# Side-chain replacements in a minibinder against a pARN4 protein

The target is a protein, or possibly a single domain, from plasmid pARN4 of Sulfolobus islandicus.

Target sequence: MEKIEEEILLFLKGGIVKERYVIAHFVNKGIPKERIKEALEDLYFYGFILKRSIKRNVNVYLLTEKGKMEAKFLEESRRKARAKRIG

Starting minibinder: HNESPAEREERLAREKAYLRKQFYILYERNNPADDGISPEDLEHLANVFIEIVLEGGYDILDEAMLSAIMRFIVDVHRAD

Predicted complex (target, then binder):
């Protein structure tokens, strides 16, 4: 899984988020918009996130159960990696 | 869990019916005046609500969470 895909999963742990806000958040971190859109499409295709249209051109994203499990695993793995470096 | 395909389909139908009813109850409670959302648009938002709750793995008995999801969906619809 690519770094940007991991960051999106962790970002969506906070709840349901508007598409425009997801894109703006990562653009502000210096990631090209096209890379963010590609990552969202991959996460959706593999069943980690859901995309739902509220109305024309207005979409929201959220984690599926699979996405929630993966995000929890990523947080745990990062916590263990930090703890090991301290020892 | 040893639920048959037929039992699963019946359970999902009951859950969807419950959530659709909850959406309208929660919507009317929070929007007592006419706010200009058409019946067609409101039915679409109810379907989005149902899909978010079920596919997002939310607790269908958590009224506070259901209300928060309903308000978020309605607010997004109105804002754009």
């Amino acid at each position: 899984m690519e770094k940007i895909e991991e960051e999106i999963l962790l970002f969506l742990k906070g709840g349901i988020v508007k598409e425009r806000y997801v894109i703006a958040h990562f653009v502000n971190k210096g990631i090209p918009k096209e890379r963010i859109k590609e990552a969202l499409e991959d996460l959706y295709f593999y069943g980690f996130i859901l995309k739902r249209s509220i109305k024309r051109n207005v979409n929201v994203y959220l984690l599926t159960e699979k996405g929630k499990m993966e995000a929890k695993f990523l947080e745990e793995s990062r916590r263990k990696a930090r703890a090991k470096r301290i020892g | 869990h040893n639920e048959s395909p037929a039992e699963r389909e019946e359970r999902l139908a009951r859950e969807k019916a419950y959530l659709r009813k909850q959406f309208y109850i929660l919507y009317e409670r929070n929007n007592p005046a006419d706010d200009g959302i058409s019946p067609e648009d409101l039915e679409h938002l109810a379907n989005v609500f149902i899909e978010i709750v079920l596919e997002g793995g939310y607790d269908i008995l958590d009224e506070a969470m259901l209300s928060a999801i309903m308000r978020f969906i309605v607010d997004v619809h109105r804002a754009d």

All structures are computer models, and the binding effects are predicted from them rather than measured.

## Round 1: Leu45Phe/Gly57Tyr

In the starting binder, the current lead, Leu45 on helix 2 grazes target Ile54, and loop residue Gly57 grazes target Glu65 and Lys68. With Leu45Phe/Gly57Tyr, the binder is predicted to bind far more loosely. No reliable pose emerges; either aromatic ring may be too bulky.

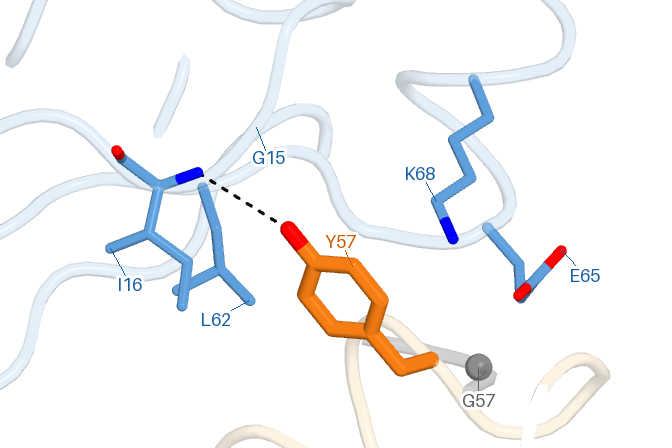
Gly57Tyr near target Ile16, Leu62, Glu65 and Lys68, with the old side chain gray, the new one orange and target residues blue. In every panel, a dashed line is a polar contact in that particular model; the text counts only contacts that most of the models share.

## Round 2: Glu51Leu/Gly57Asn

Glu51, on helix 2, packs against target Arg52 and forms a salt bridge with it; Gly57 makes only glancing contact. Swapped into the current lead, Glu51Leu/Gly57Asn sharply impairs predicted binding. Leu51 keeps the packing but cannot pair with the charge. Asn57 hydrogen-bonds to target Glu65 and Lys68, apparently too little compensation, as binder Ile52 and Ile69 also lose contact with target Leu62 and Ile16, respectively.

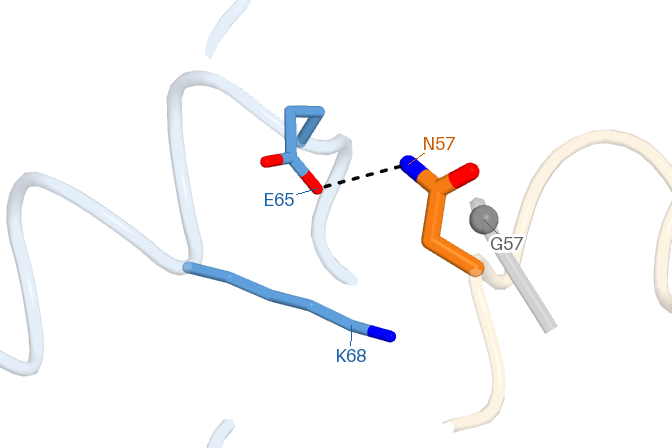
Gly57Asn with target Glu65 and Lys68.

## Round 3: Glu51Lys/Tyr58Phe

Glu51 pairs with target Arg52, while the loop's Tyr58 brushes target Ile16, Leu62 and Lys68. The Glu51Lys/Tyr58Phe variant's predicted affinity falls steeply. Its placement is uncertain, but repulsion between lysine and arginine seems a likelier cause than the missing hydroxyl.

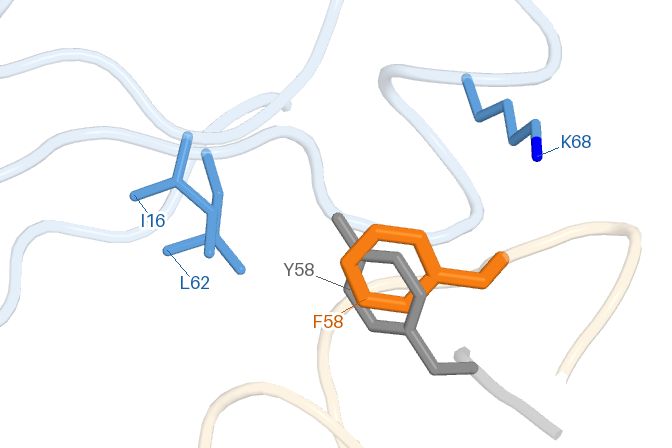
Tyr58Phe with target Ile16, Leu62 and Lys68.

## Round 4: Ile69Lys/Phe72Ile

On helix 3, Ile69 and Phe72 both rest on target Ile16, and Phe72 also reaches target Val60. Ile69Lys/Phe72Ile is expected to loosen binding. Both new residues still meet Ile16, but Ile72 misses Val60, which binder Val76 now touches. A smaller side chain and a new charge may each suit this hydrophobic patch poorly.

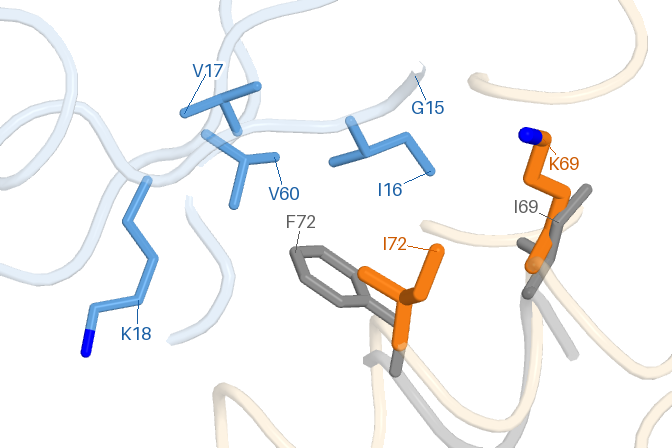
Phe72Ile and Ile69Lys with target Ile16, Lys18 and Val60.

## Round 5: Glu55Asp/Gly56His

Glu55, on helix 2, lies against target Leu50 and salt-bridges to target Arg52; the backbone of the loop's Gly56 hydrogen-bonds to target Lys68. Introducing Glu55Asp/Gly56His greatly impairs modelled binding. These interactions survive, and His56 adds packing against target Leu62, Leu63 and Lys68 and a hydrogen bond to the Leu63 backbone, so the contacts do not explain the loss.

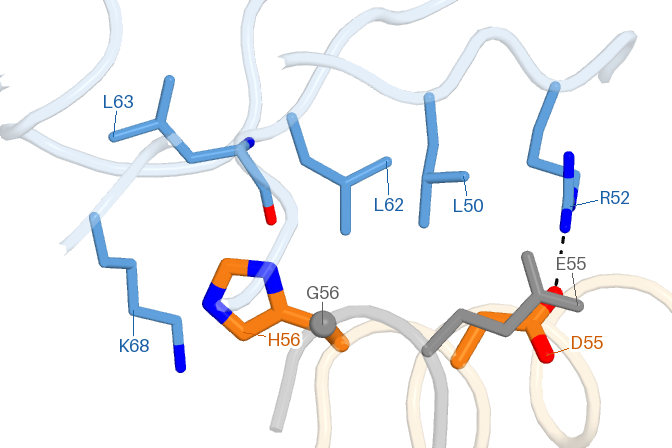
Gly56His and Glu55Asp with target Leu50, Arg52, Leu62, Leu63 and Lys68.

## Round 6: Glu51Lys/Phe72Leu

Glu51 engages target Arg52, and Phe72 covers target Ile16 and Val60. Computed affinity drops sharply for Glu51Lys/Phe72Leu. As in round 3, lysine at position 51 accompanies an unresolved pose, consistent with charge repulsion, although losing the ring may contribute.

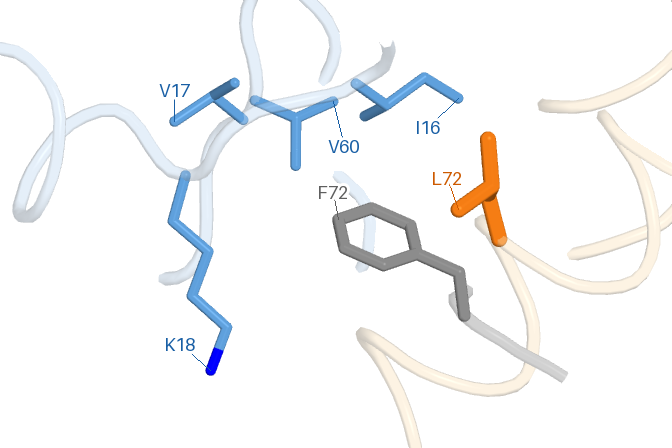
Phe72Leu with target Ile16, Lys18 and Val60.

## Round 7: Leu45Tyr/Glu55Asp

Leu45 only skims target Ile54, whereas Glu55 holds target Leu50 and Arg52. The Leu45Tyr/Glu55Asp binder is predicted to bind much more loosely. Tyr45 packs against Ile54 and Asp55 retains its partners, but binder His44 loses its hydrogen bond to target Ser53, and binder Val76 shifts from target Lys18 toward Lys55 and Val58. The ring or the shorter acid may unsettle the fit.

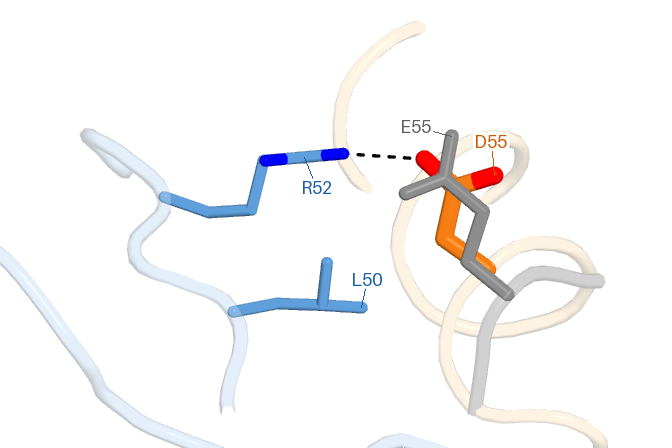
Glu55Asp with target Leu50 and Arg52.

## Round 8: Glu51Asp/Val76Thr

Glu51 pairs with target Arg52, and Val76 on helix 3 sits against target Lys18 and Ile54. Placed in the current lead, Glu51Asp/Val76Thr boosts predicted binding. Both positions keep their contacts, and binder Val48 now packs against Arg52. The shorter acid may seat the arginine better, and threonine may suit a partly polar site, though their contributions cannot be separated. This variant becomes the current lead.

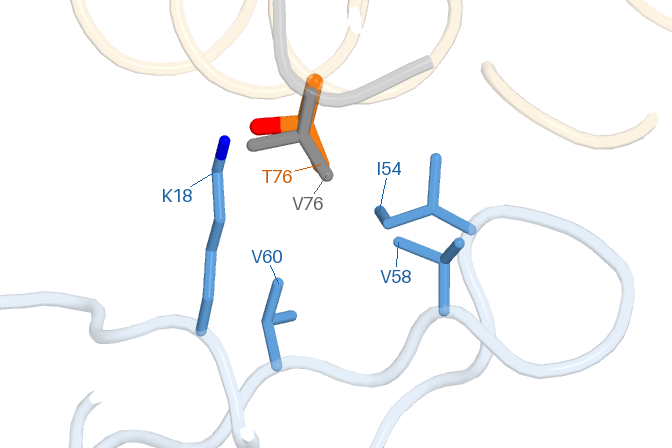
Val76Thr with target Lys18, Ile54, Val58 and Val60.

## Round 9: Leu45Phe/Leu54Met

Leu45 lightly touches target Ile54; binder Leu54, also on helix 2, has no consistent partner on the target. The Leu45Phe/Leu54Met variant's expected affinity decreases greatly. Phe45 gains packing against Ile54, and Met54 stays off the interface. The contacts offer no explanation, though the binder's own packing could be disturbed.

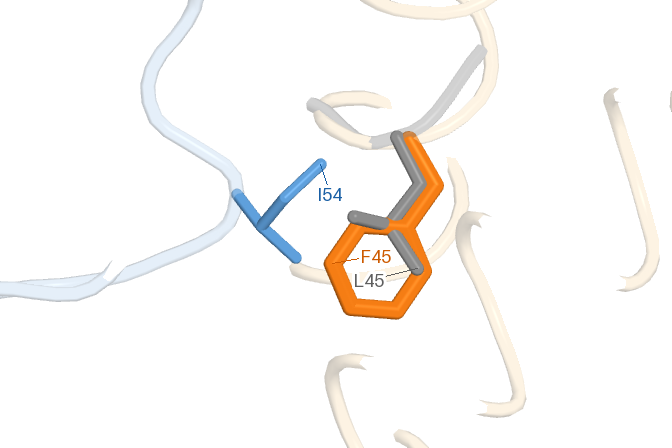
Leu45Phe with target Ile54.

## Round 10: His44Val/Asn47Tyr

On helix 2, His44 hydrogen-bonds to the backbone of target Ser53, while Asn47 makes no lasting contact. With His44Val/Asn47Tyr, modelled binding is far looser. Neither new residue engages the target, and binder Val48 leaves target Arg52. Valine's inability to hydrogen-bond through its side chain is a plausible cause.

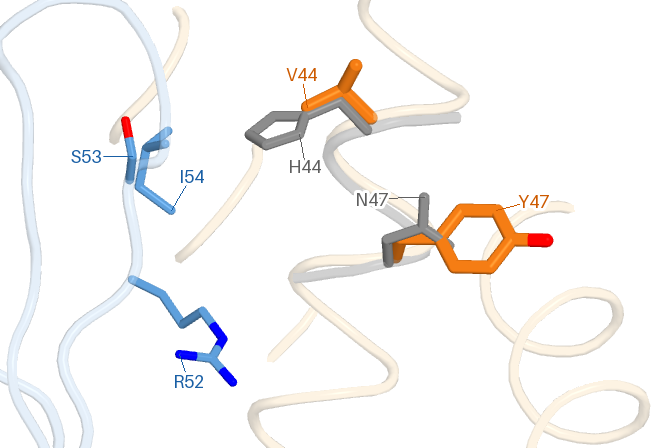
His44Val and Asn47Tyr with target Arg52, Ser53 and Ile54.

## Round 11: Leu54Gly/His77Phe

Binder Leu54 lies outside the interface. His77, on helix 3, packs against target Ile54 and Lys55 and bonds to the latter through its backbone. Swapping in Leu54Gly/His77Phe leaves predicted binding essentially unaltered. Phe77 reproduces these contacts, suggesting that either ring serves, although binder Asp80 loses its salt bridge to target Lys18. The current lead is retained.

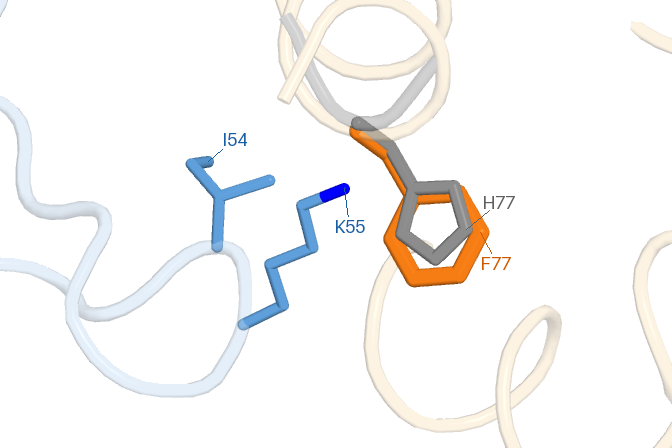
His77Phe with target Ile54 and Lys55.

## Round 12: Ile73Trp/His77Phe

Ile73 and His77 both meet target Ile54 from helix 3. Predicted affinity plunges for Ile73Trp/His77Phe, and no dependable pose is found. Since Phe77 is tolerated in round 11, crowding by Trp73 is the likelier cause.

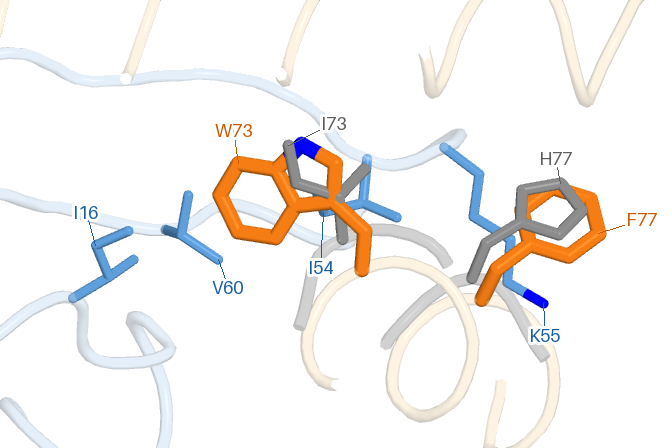
His77Phe and Ile73Trp with target Ile16, Ile54, Lys55 and Val60.

## Round 13: Leu45Val/Gly57Phe

Leu45 and Gly57 just reach target Ile54 and Glu65, respectively. The Leu45Val/Gly57Phe binder is expected to bind much more loosely. Val45 remains peripheral, while Phe57 settles onto target Ile16 and Leu62. Every Gly57 replacement accompanies a large loss, so the loop may need glycine's flexibility, but Leu45 replacements fare equally badly.

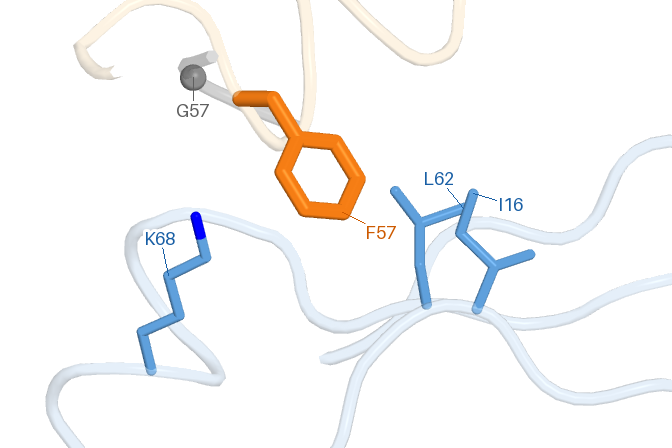
Gly57Phe with target Ile16, Leu62 and Lys68, the old binder overlaid on the new pose.

## Round 14: Val48Ala/Phe72Val

Val48, on helix 2, supports target Arg52, and Phe72 spans target Ile16 and Val60. In the current lead, Val48Ala/Phe72Val severely impairs computed binding. Ala48 merely brushes target Ser53 and Ile54, and Val72 reaches only Ile16. Binder Leu45 and Ile52 gain packing, but the smaller side chains probably leave the interface underfilled.

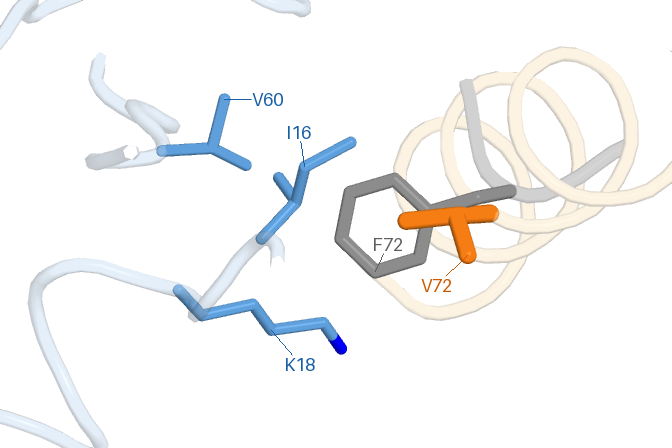
Phe72Val with target Ile16, Lys18 and Val60.

## Round 15: His44Arg/Gly56Ala

His44 bonds to the target Ser53 backbone, and the Gly56 backbone to target Lys68. The His44Arg/Gly56Ala variant's predicted affinity is greatly reduced. Arg44 bonds to the target Ile54 backbone instead, Ala56 keeps its bond and adds contact with target Leu62, and binder Val48 leaves target Arg52. As in round 5, a side chain at position 56 may strain the loop; arginine may also suit this basic surface poorly.

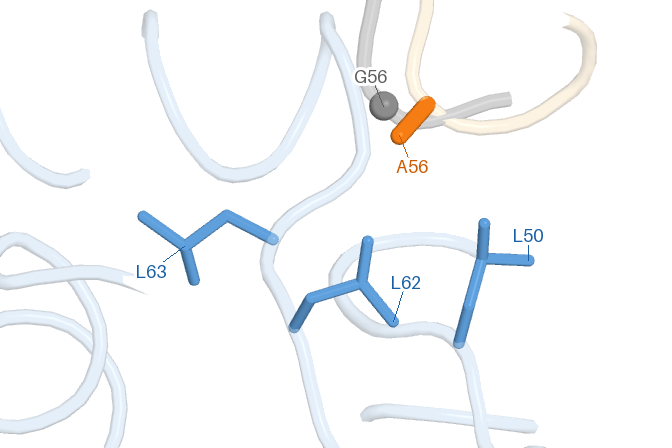
Gly56Ala with target Leu50, Leu62 and Leu63.

## Round 16: Phe72Met/Asp80Asn

Phe72 covers target Ile16 and Val60. The terminal Asp80 salt-bridges to target Lys18 and Arg20 and also contacts target Lys55 and Val58. Phe72Met/Asp80Asn is predicted to loosen binding substantially. Met72 misses Val60, neutral Asn80 forfeits the salt bridges, and binder Val48 again leaves target Arg52. Lost packing and lost charge pairing could both contribute.

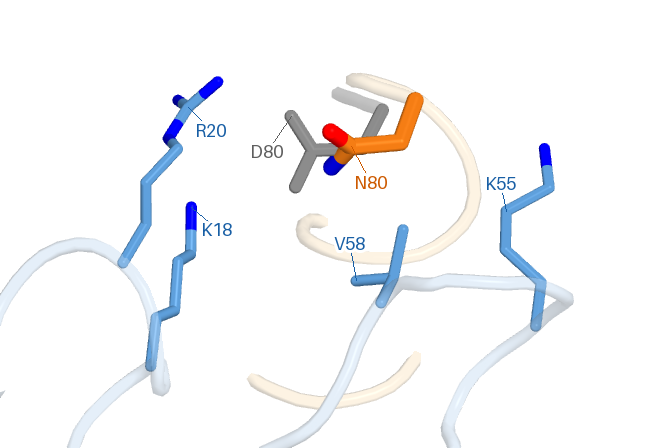
Asp80Asn with target Lys18, Arg20, Lys55 and Val58.

## Round 17: Tyr58Trp/Ala79Trp

Tyr58 grazes target Ile16, Leu62 and Lys68, and Ala79 on helix 3 grazes target Lys18. Swapped into the current lead, Tyr58Trp/Ala79Trp boosts predicted binding. Trp58 packs against Ile16 and Leu62, while Trp79 finds no steady partner. Binder Gly57 gains a backbone hydrogen bond with target Leu63, Asp59 a salt bridge to Lys68, and Phe72 contact with Lys18; the backbone bonds from Gly56 and Asp80 disappear. The larger ring at position 58 probably fills the hydrophobic patch better, though it is not tested alone. Both replacements are kept.

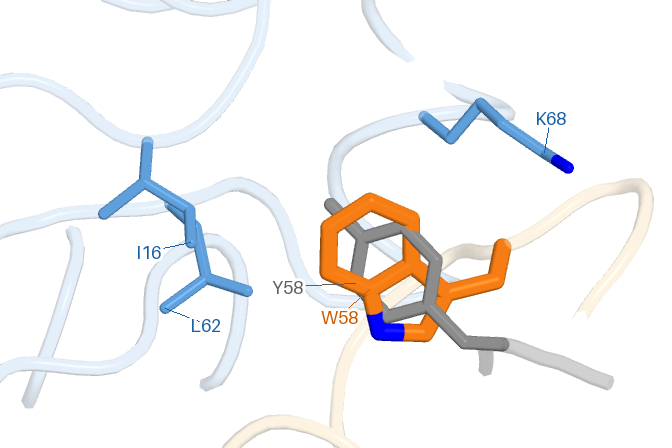
Tyr58Trp with target Ile16, Leu62 and Lys68.

## The Glu51Asp/Tyr58Trp/Val76Thr/Ala79Trp design

The best design overall combines rounds 8 and 17. Its interface is modelled with confidence, and it is predicted to bind more tightly than the starting binder.

Final sequence: HNESPAEREERLAREKAYLRKQFYILYERNNPADDGISPEDLEHLANVFIDIVLEGGWDILDEAMLSAIMRFIVDTHRWD

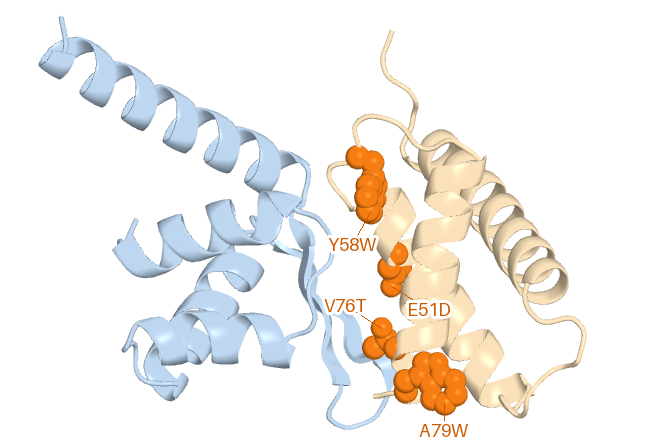
The final complex, with the target pale blue, the binder pale orange and side chains that differ from the start as orange spheres.

## What the target asks of a binder

Because replacements come in pairs, preferences at individual positions remain inferences. The predictions favor hydrophobic cover for target Ile16, Val60 and Leu62, supplied by binder Ile52, Trp58, Ile69 and Phe72. They also favor moderately sized side chains against target Ile54, namely Ile73 and Thr76, with histidine or phenylalanine at position 77.

Around these sites, the models favor acids facing basic residues: binder Asp51 and Glu55 at target Arg52, Asp59 at Lys68, and Asp80 at Lys18 and Arg20. Binder Val48 supports the target's Arg52, and His44 hydrogen-bonds to the target backbone.

At binder positions, the predictions argue against removing the negative charge at 51 or 80, shortening Glu55, losing the ring at 72, placing tryptophan at 73, and replacing His44, Leu45, Gly56 or Gly57. Added contacts alone are a poor guide, since several variants gain them while losing predicted affinity.